Shaping a Minibinder Against FlgC

A binder that lies along a helical surface has to bury nonpolar side chains without stranding the charged and polar groups among them. The site considered here, on the flagellar basal-body rod protein FlgC from Planctomycetota, poses this problem with a mixture of alanines, larger aliphatic residues, tyrosines, amides and charges. The structures and all effects on binding described below are a model's predictions, plausible perhaps, but never measured.

The target sequence is: MIRALDISSSAVSAQRIRLDVIAGNIANAQTTRQEDGTIAPYRRRFVTLMSGDGQGGPGAHVDSVELDPSPFRLKYDPGHPDRIRSGPSTGYVQLPNVNTTLEYVDALEASRAYEANISMMNVTRGMVQQALRLLA

The starting binder, 86 residues long, is: SSIFVLLILIRAMIKKAKKGNPEQAANIFDFAEELIEEYGINSKKALKLLREARKLRKKGSSDSLKKAAKLLKKILEPFVEDDDDD

Backbone model:
């Protein structure tokens, strides 16, 4: 509780959620089946951000987690159990629309945004403490 | 900062290994390894632990990947606490 309150400005929390979504995409970069066993590839998820904390305060927050509508990838893998079995794409597997290189770049951006927000919070806390020392 | 990303990845890796999804855990391992290199974490102890973790990742079982995640966590311990093992 105290740690969550200490580090959960809206912007810090937003970048943490973004990183969790990125981790999920990476984990599922090769997933060709849903949890119910249906042969359908995992679809990339991404966050949308809005300004403010959602309560009228400053910062940013996650507005929603969206499914990326871009096409699934095709890879020729005729030994794969989830391969397409008929038609012009026979022997191909539909793979998630996850590009791990782009996820890596996104993770670095999110990490840098997280660090900047932590630094801003530390500066702000110092300014509040200095102002409190000046109060009579 | 960089350590926070790695901690999130390690947590996700353990979760996937526990659910019996070792391939998903392995994907996270490979990504975390690249970040460890990008962040310049290269002490003698860290490199030894990373070599051990790579062996466990190569085995590919859920149990070996849980152990690999634990070794990645050990690589990060000096950056989370003031530890005497540098």
């Amino acid at each position: 509780m105290i740690r969550a309150l200490d580090i959960s400005s809206s912007a810090v929390s937003a970048q943490r959620i973004r990183l969790d979504v990125i981790a999920g995409n990476i984990a599922n970069a090769q997933t060709t089946r849903q949890e119910d066993g249906t042969i359908a590839p995992y679809r990339r998820r991404f966050v949308t951000l809005m300004s403010g904390d959602g309560q009228g305060g400053p910062g940013a927050h996650v507005d929603s987690v969206e499914l990326d509508p871009s096409p699934f990838r095709l890879k020729y893998d005729p030994g794969h159990p989830d391969r397409i079995r008929s038609g012009p794409s026979t022997g191909y597997v539909q793979l998630p629309n996850v590009n791990t290189t782009l996820e890596y770049v996104d993770a670095l951006e999110a990490s840098r945004a997280y660090e900047a927000n932590i630094s801003m919070m530390n500066v702000t806390r110092g300014m509040v403490q200095q102002a409190l020392r000046l109060l009579a | 900062s960089s350590i926070f990303v790695l901690l999130i990845l390690i947590r996700a890796m353990i979760k996937k290994a526990k659910k019996g999804n070792p391939e998903q855990a392995a994907n996270i391992f490979d990504f975390a390894e690249e970040l460890i290199e990008e962040y310049g974490i290269n002490s003698k102890k860290a490199l030894k632990l990373l070599r051990e973790a790579r062996k466990l990742r190569k085995k590919g079982s859920s149990d070996s990947l849980k152990k690999a995640a634990k070794l990645l966590k050990k690589i990060l311990e000096p950056f989370v606490e003031d530890d005497d093992d540098d």

The binder meets the target mainly through two helices. From the first, F4, I8, L9 and K16 rest against a stretch of the target that includes L19, A23 and A27, while R11 forms a salt bridge with target D20. From the second, Q24, N27 and I28 gather around target A27, and F31 and L35 reach target Y104. Each design is made from the running best and compared with it.

The first design carries Q24Y and is disfavored by the calculation. Binder Q24, in the second helix, lies against target A27 and N28 and hydrogen bonds to the latter. With tyrosine there, the model cannot place the binder reliably. The rigid ring may be a poor substitute for a slender amide, but no new contacts are available to confirm this.

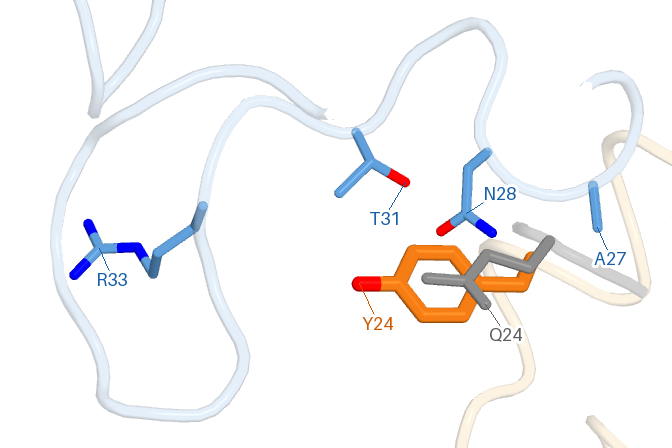
The Q24Y swap near target A27, N28, T31 and R33, with the old side chain in gray, the new one in orange and target residues in blue. The close-ups each come from a single predicted structure, whose polar contacts are dashed; the text goes by what most predictions agree on, which may be fewer bonds.

L35F, farther along the same helix, is predicted to bind much more tightly. The leucine touches only target Y104, whereas phenylalanine also reaches A107 and L108, so the larger ring probably covers nonpolar surface that was left open. Elsewhere, binder E34 settles against Y104, and a close approach between the like charges of binder R11 and target R16 disappears. This design becomes the running best.

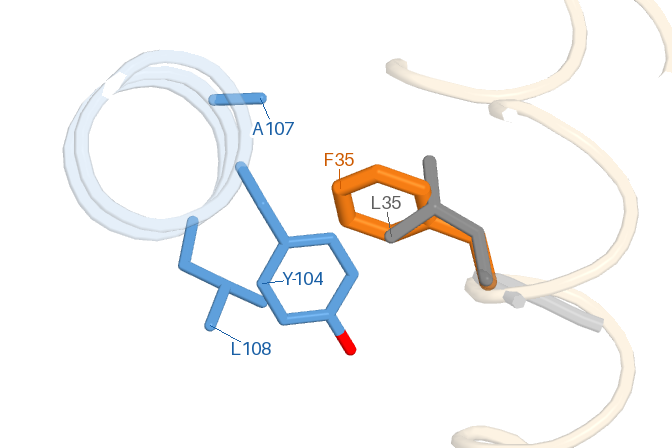
The L35F swap with target Y104, A107 and L108.

With F4R, the design is far inferior by the score. In the first helix, binder F4 sits against target R16, L19 and Y114, and its replacement leaves no trustworthy model of the complex. A likely reason is that arginine gives up the ring's nonpolar face and brings a positive charge near target R16.

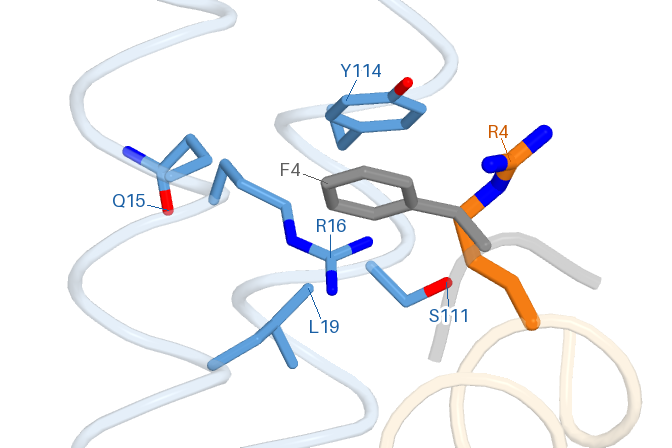
The F4R swap with target Q15, R16, L19, S111 and Y114.

The calculation strongly disfavors I28M. Binder I28, in the second helix, rests on target A27, and with methionine the binder has no well-defined placement. Both side chains are nonpolar, which suggests that shape or flexibility matters here.

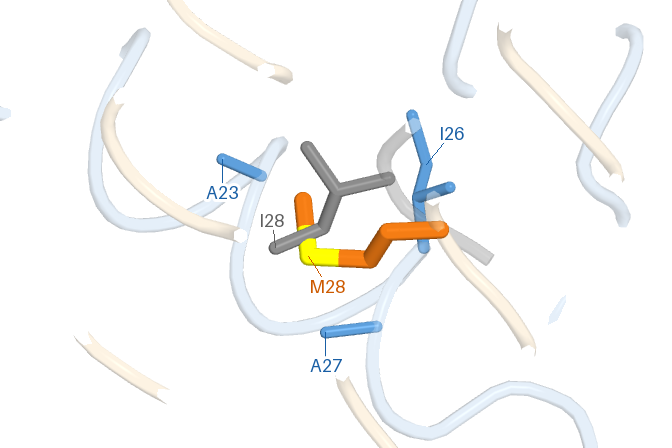
The I28M swap with target A23, I26 and A27.

Q24E is predicted to bind far more weakly. Binder Q24 touches target A27 and hydrogen bonds to N28, while the glutamate version yields no dependable arrangement. Glutamate has nearly the shape of glutamine, but it lacks the amide's hydrogen bond donor and carries a charge that may be costly to bury.

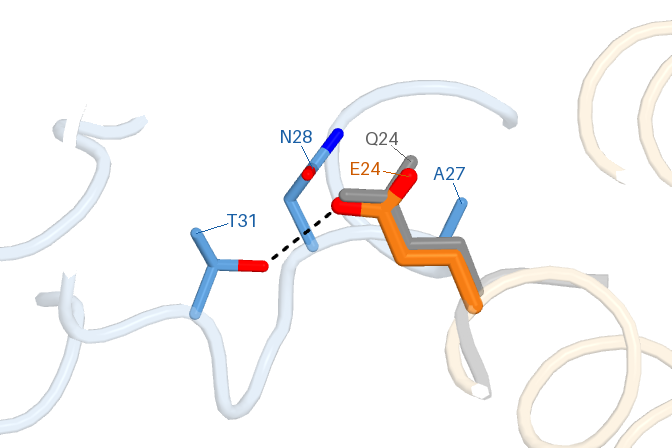
The Q24E swap with target A27, N28 and T31.

The swap E38D is superior by the score. Binder E38, in the second helix, only grazes target Y104, but aspartate forms a hydrogen bond with it. The charge is unchanged, so the benefit plausibly comes from a shorter side chain holding its carboxylate at a more suitable distance. D38 joins F35 in the running best.

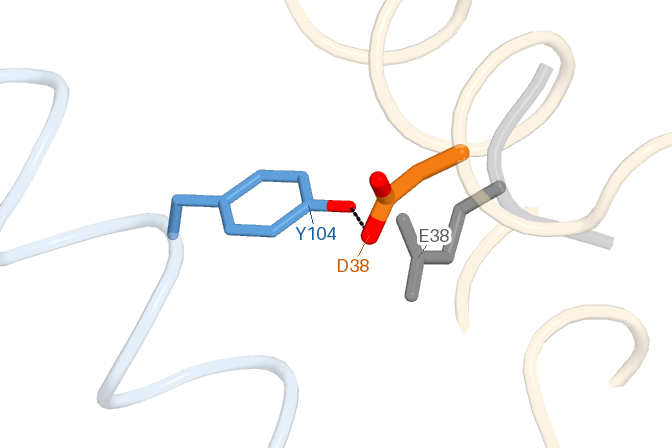
The E38D swap with target Y104.

Next comes V5Y, which the calculation disfavors. In the first helix, binder V5 contacts target L19, A107 and S111. Tyrosine keeps L19 and A107 and hydrogen bonds to the backbone of L19, and binder N27 gains a bond to the backbone of target I26. However, the S111 contact is lost, and binder L9 leaves target A23. The bulky ring may shift the helix enough to outweigh the added hydrogen bonds.

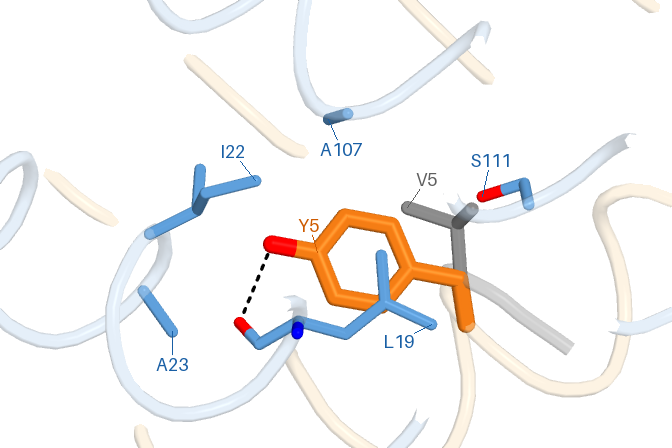
The V5Y swap with target L19, I22, A23, A107 and S111.

For N27S, the prediction is much weaker binding. Binder N27, in the second helix, lies against target I26 and A27 and hydrogen bonds to both the backbone of A27 and residue Q30. With serine, the model finds no convincing way to seat the binder. A short hydroxyl side chain presumably cannot span the partners that the amide connects.

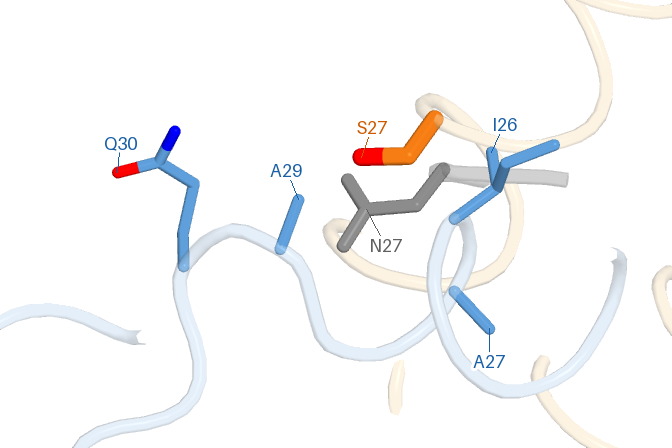
The N27S swap with target I26, A27, A29 and Q30.

A design combining K16Y and E34Q is favored by the calculation. Binder K16, in the first helix, makes only a glancing contact with target A27. Tyrosine lies against that alanine and hydrogen bonds to target N28, while binder Q24 gives up its own bond to N28. In the second helix, Q34 touches target Y104 just as E34 did, but without the charge. The visible changes center on the tyrosine, yet neither swap is tested alone, so the credit cannot be divided. Both pass into the running best.

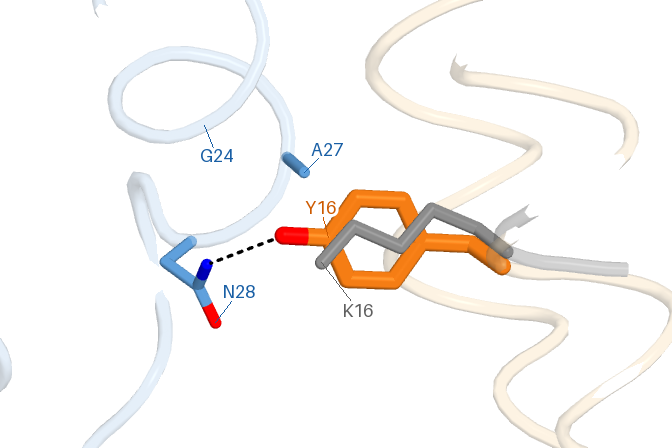
The K16Y swap with target G24, A27 and N28.

The pair F4M and L9Q, both in the first helix, is predicted to bind more weakly. Of the contacts that binder F4 makes with target R16, L19 and Y114, methionine retains only Y114. Glutamine loses the hold of L9 on target A23 and finds no stable partner, and binder F31 loses touch with target I22. Reduced nonpolar coverage is a reasonable explanation, although either swap or both could be responsible.

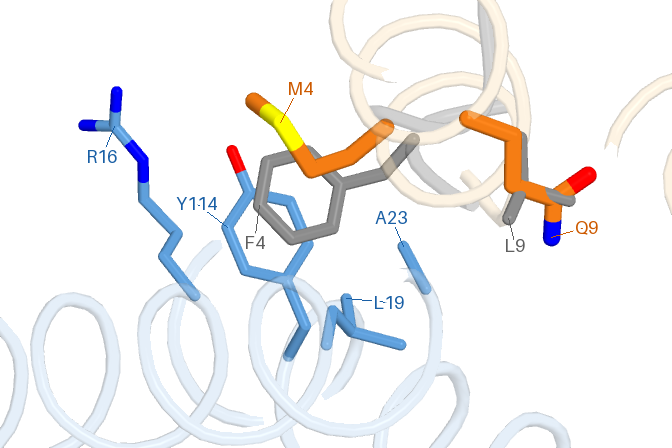
The F4M and L9Q swaps with target R16, L19, A23 and Y114.

I28M, made now in the binder containing D38, Y16 and Q34, is far inferior by the score. This time there is a structure to read. Methionine extends beyond target A27 to A23 and I26, but binder L9 loses target A23, R11 loses its salt bridge to target D20, and Y16 loses its hydrogen bond to target N28. The longer side chain appears to gain its contacts at the expense of those made by the first helix.

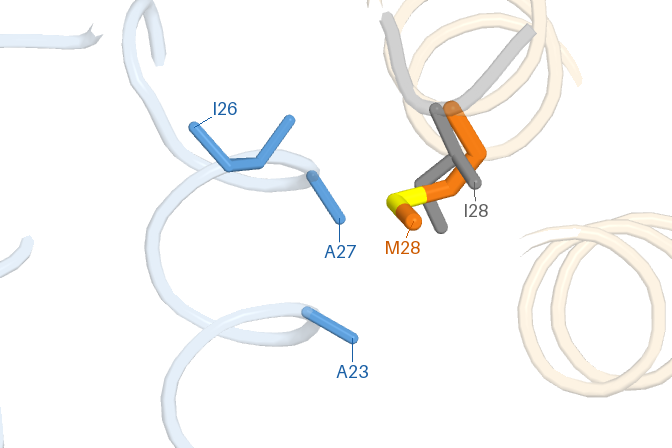
The I28M swap with target A23, I26 and A27.

I28L leaves the predicted binding about the same, and the running best keeps isoleucine. Leucine reaches target A23, I26 and A27, just as methionine does, but without the losses elsewhere. A compact, branched side chain seems to fit this position, and touching more of the target brings no evident reward.

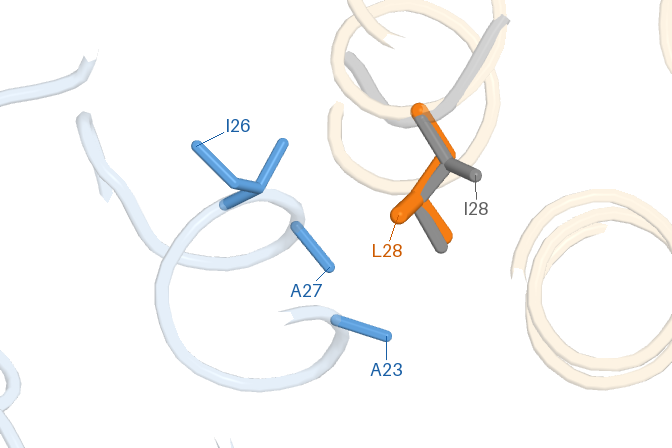
The I28L swap with target A23, I26 and A27.

The calculation is essentially indifferent to N21R. Binder N21, in the loop between the two helices, has no lasting contact with the target, whereas arginine forms a salt bridge with target E35. Water competes well for exposed charges, which may be why the new pairing adds so little. The swap is not carried forward.

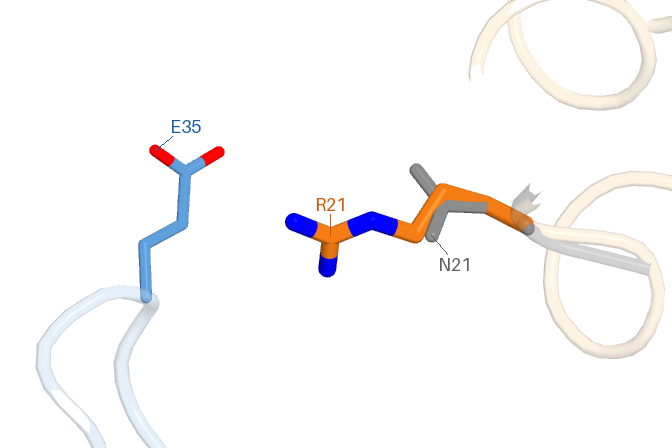
The N21R swap with target E35.

F4K is disfavored by the calculation. Lysine keeps the contact with target Y114 but loses R16 and L19, and binder N27 slips away from target I26. Methionine shows the same local loss, and arginine gives no reliable structure. Together, these designs suggest that a flexible chain, charged or not, cannot bridge this patch as the phenylalanine ring does.

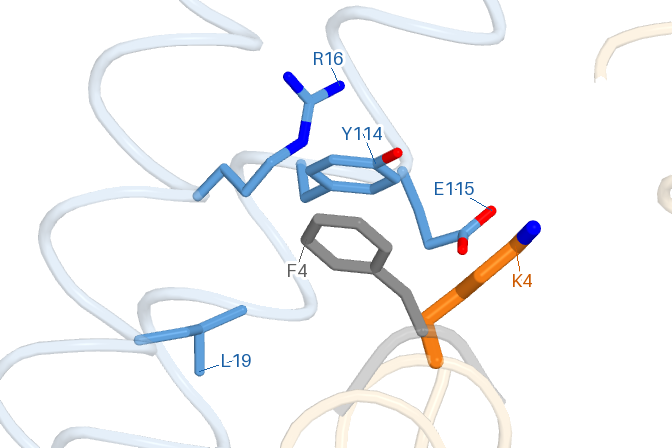
The F4K swap with target R16, L19, Y114 and E115.

Much weaker binding is predicted for Q24I, and the position of the binder becomes uncertain. In the running best, binder Q24 touches target A27 but no longer bonds to N28, so the loss of that bond cannot explain the result. Aromatic, acidic and aliphatic replacements all fall short, pointing to a preference for a neutral, flexible polar side chain that the contacts do not fully account for.

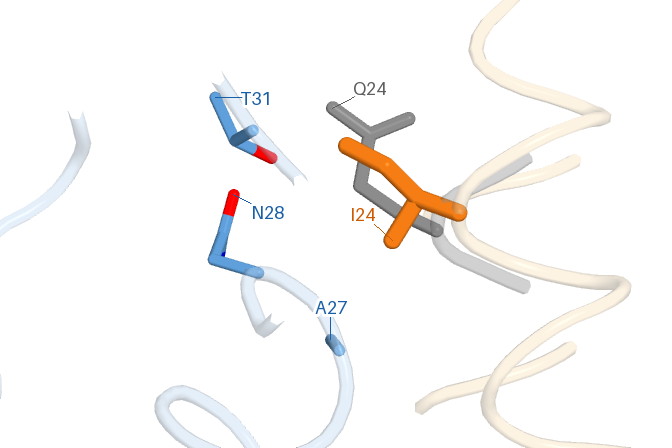
The Q24I swap with target A27, N28 and T31.

S2P is neither superior nor inferior by the score to any clear degree. Binder S2, in the loop before the first helix, rests against target E115 and makes a backbone hydrogen bond to it. Proline, which has no backbone NH, loses that bond and only brushes target S111 and E115. This attachment at the end of the chain probably contributes little, and serine stays.

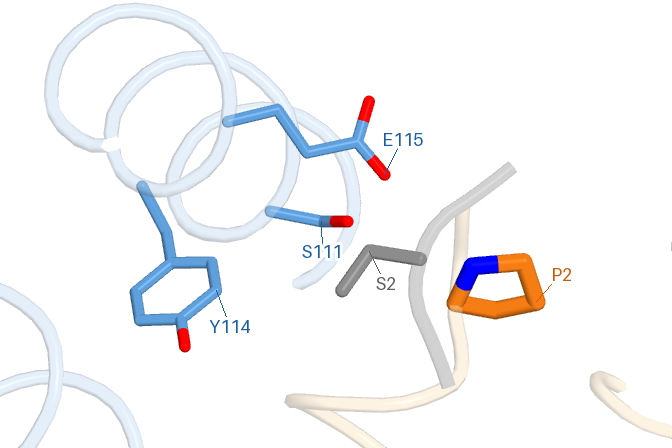
The S2P swap with target S111, Y114 and E115.

The best design overall therefore carries L35F, E38D, K16Y and E34Q. It is predicted to bind far more tightly than the starting binder, and its interface is modelled with confidence.

Its sequence is: SSIFVLLILIRAMIKYAKKGNPEQAANIFDFAEQFIEDYGINSKKALKLLREARKLRKKGSSDSLKKAAKLLKKILEPFVEDDDDD

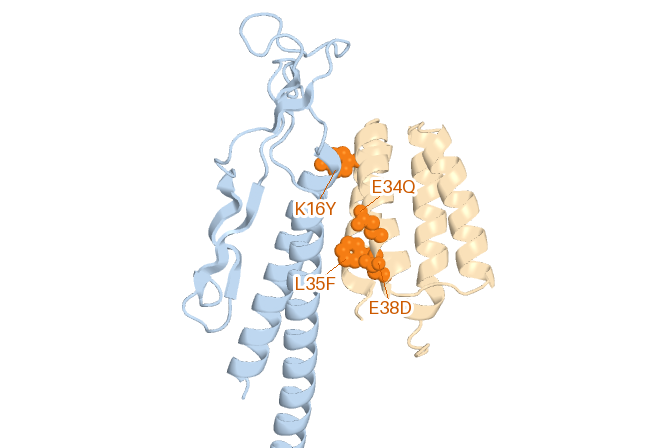
The final complex, with the target in pale blue, the binder in pale orange and the side chains that differ from the start as orange spheres.

Against this target, the predictions favor a phenylalanine at each of two patches: binder F4 across target R16, L19 and Y114, and binder F35 across target Y104, A107 and L108. Between them, they favor compact nonpolar side chains, with valine at binder position 5 and isoleucine or leucine at 28. Binder I8, L9 and F31 add nonpolar coverage, and R11 pairs with target D20, though none of these is tested alone.

Around this core, the favored polar groups have a particular reach: aspartate at binder position 38 for target Y104, asparagine at 27 for target Q30 and the backbone of A27, and glutamine at 24 beside A27. Tyrosine at binder position 16, which bonds to target N28, and glutamine at 34 are favored as a pair. The predictions argue against a positive charge at binder position 4, a bulky ring at 5, methionine at 28, serine at 27 and the replacements tried at 24, while the swaps at loop positions 2 and 21 make little difference. Added contacts are best judged by what they displace, since a local gain can accompany a larger loss elsewhere in the interface.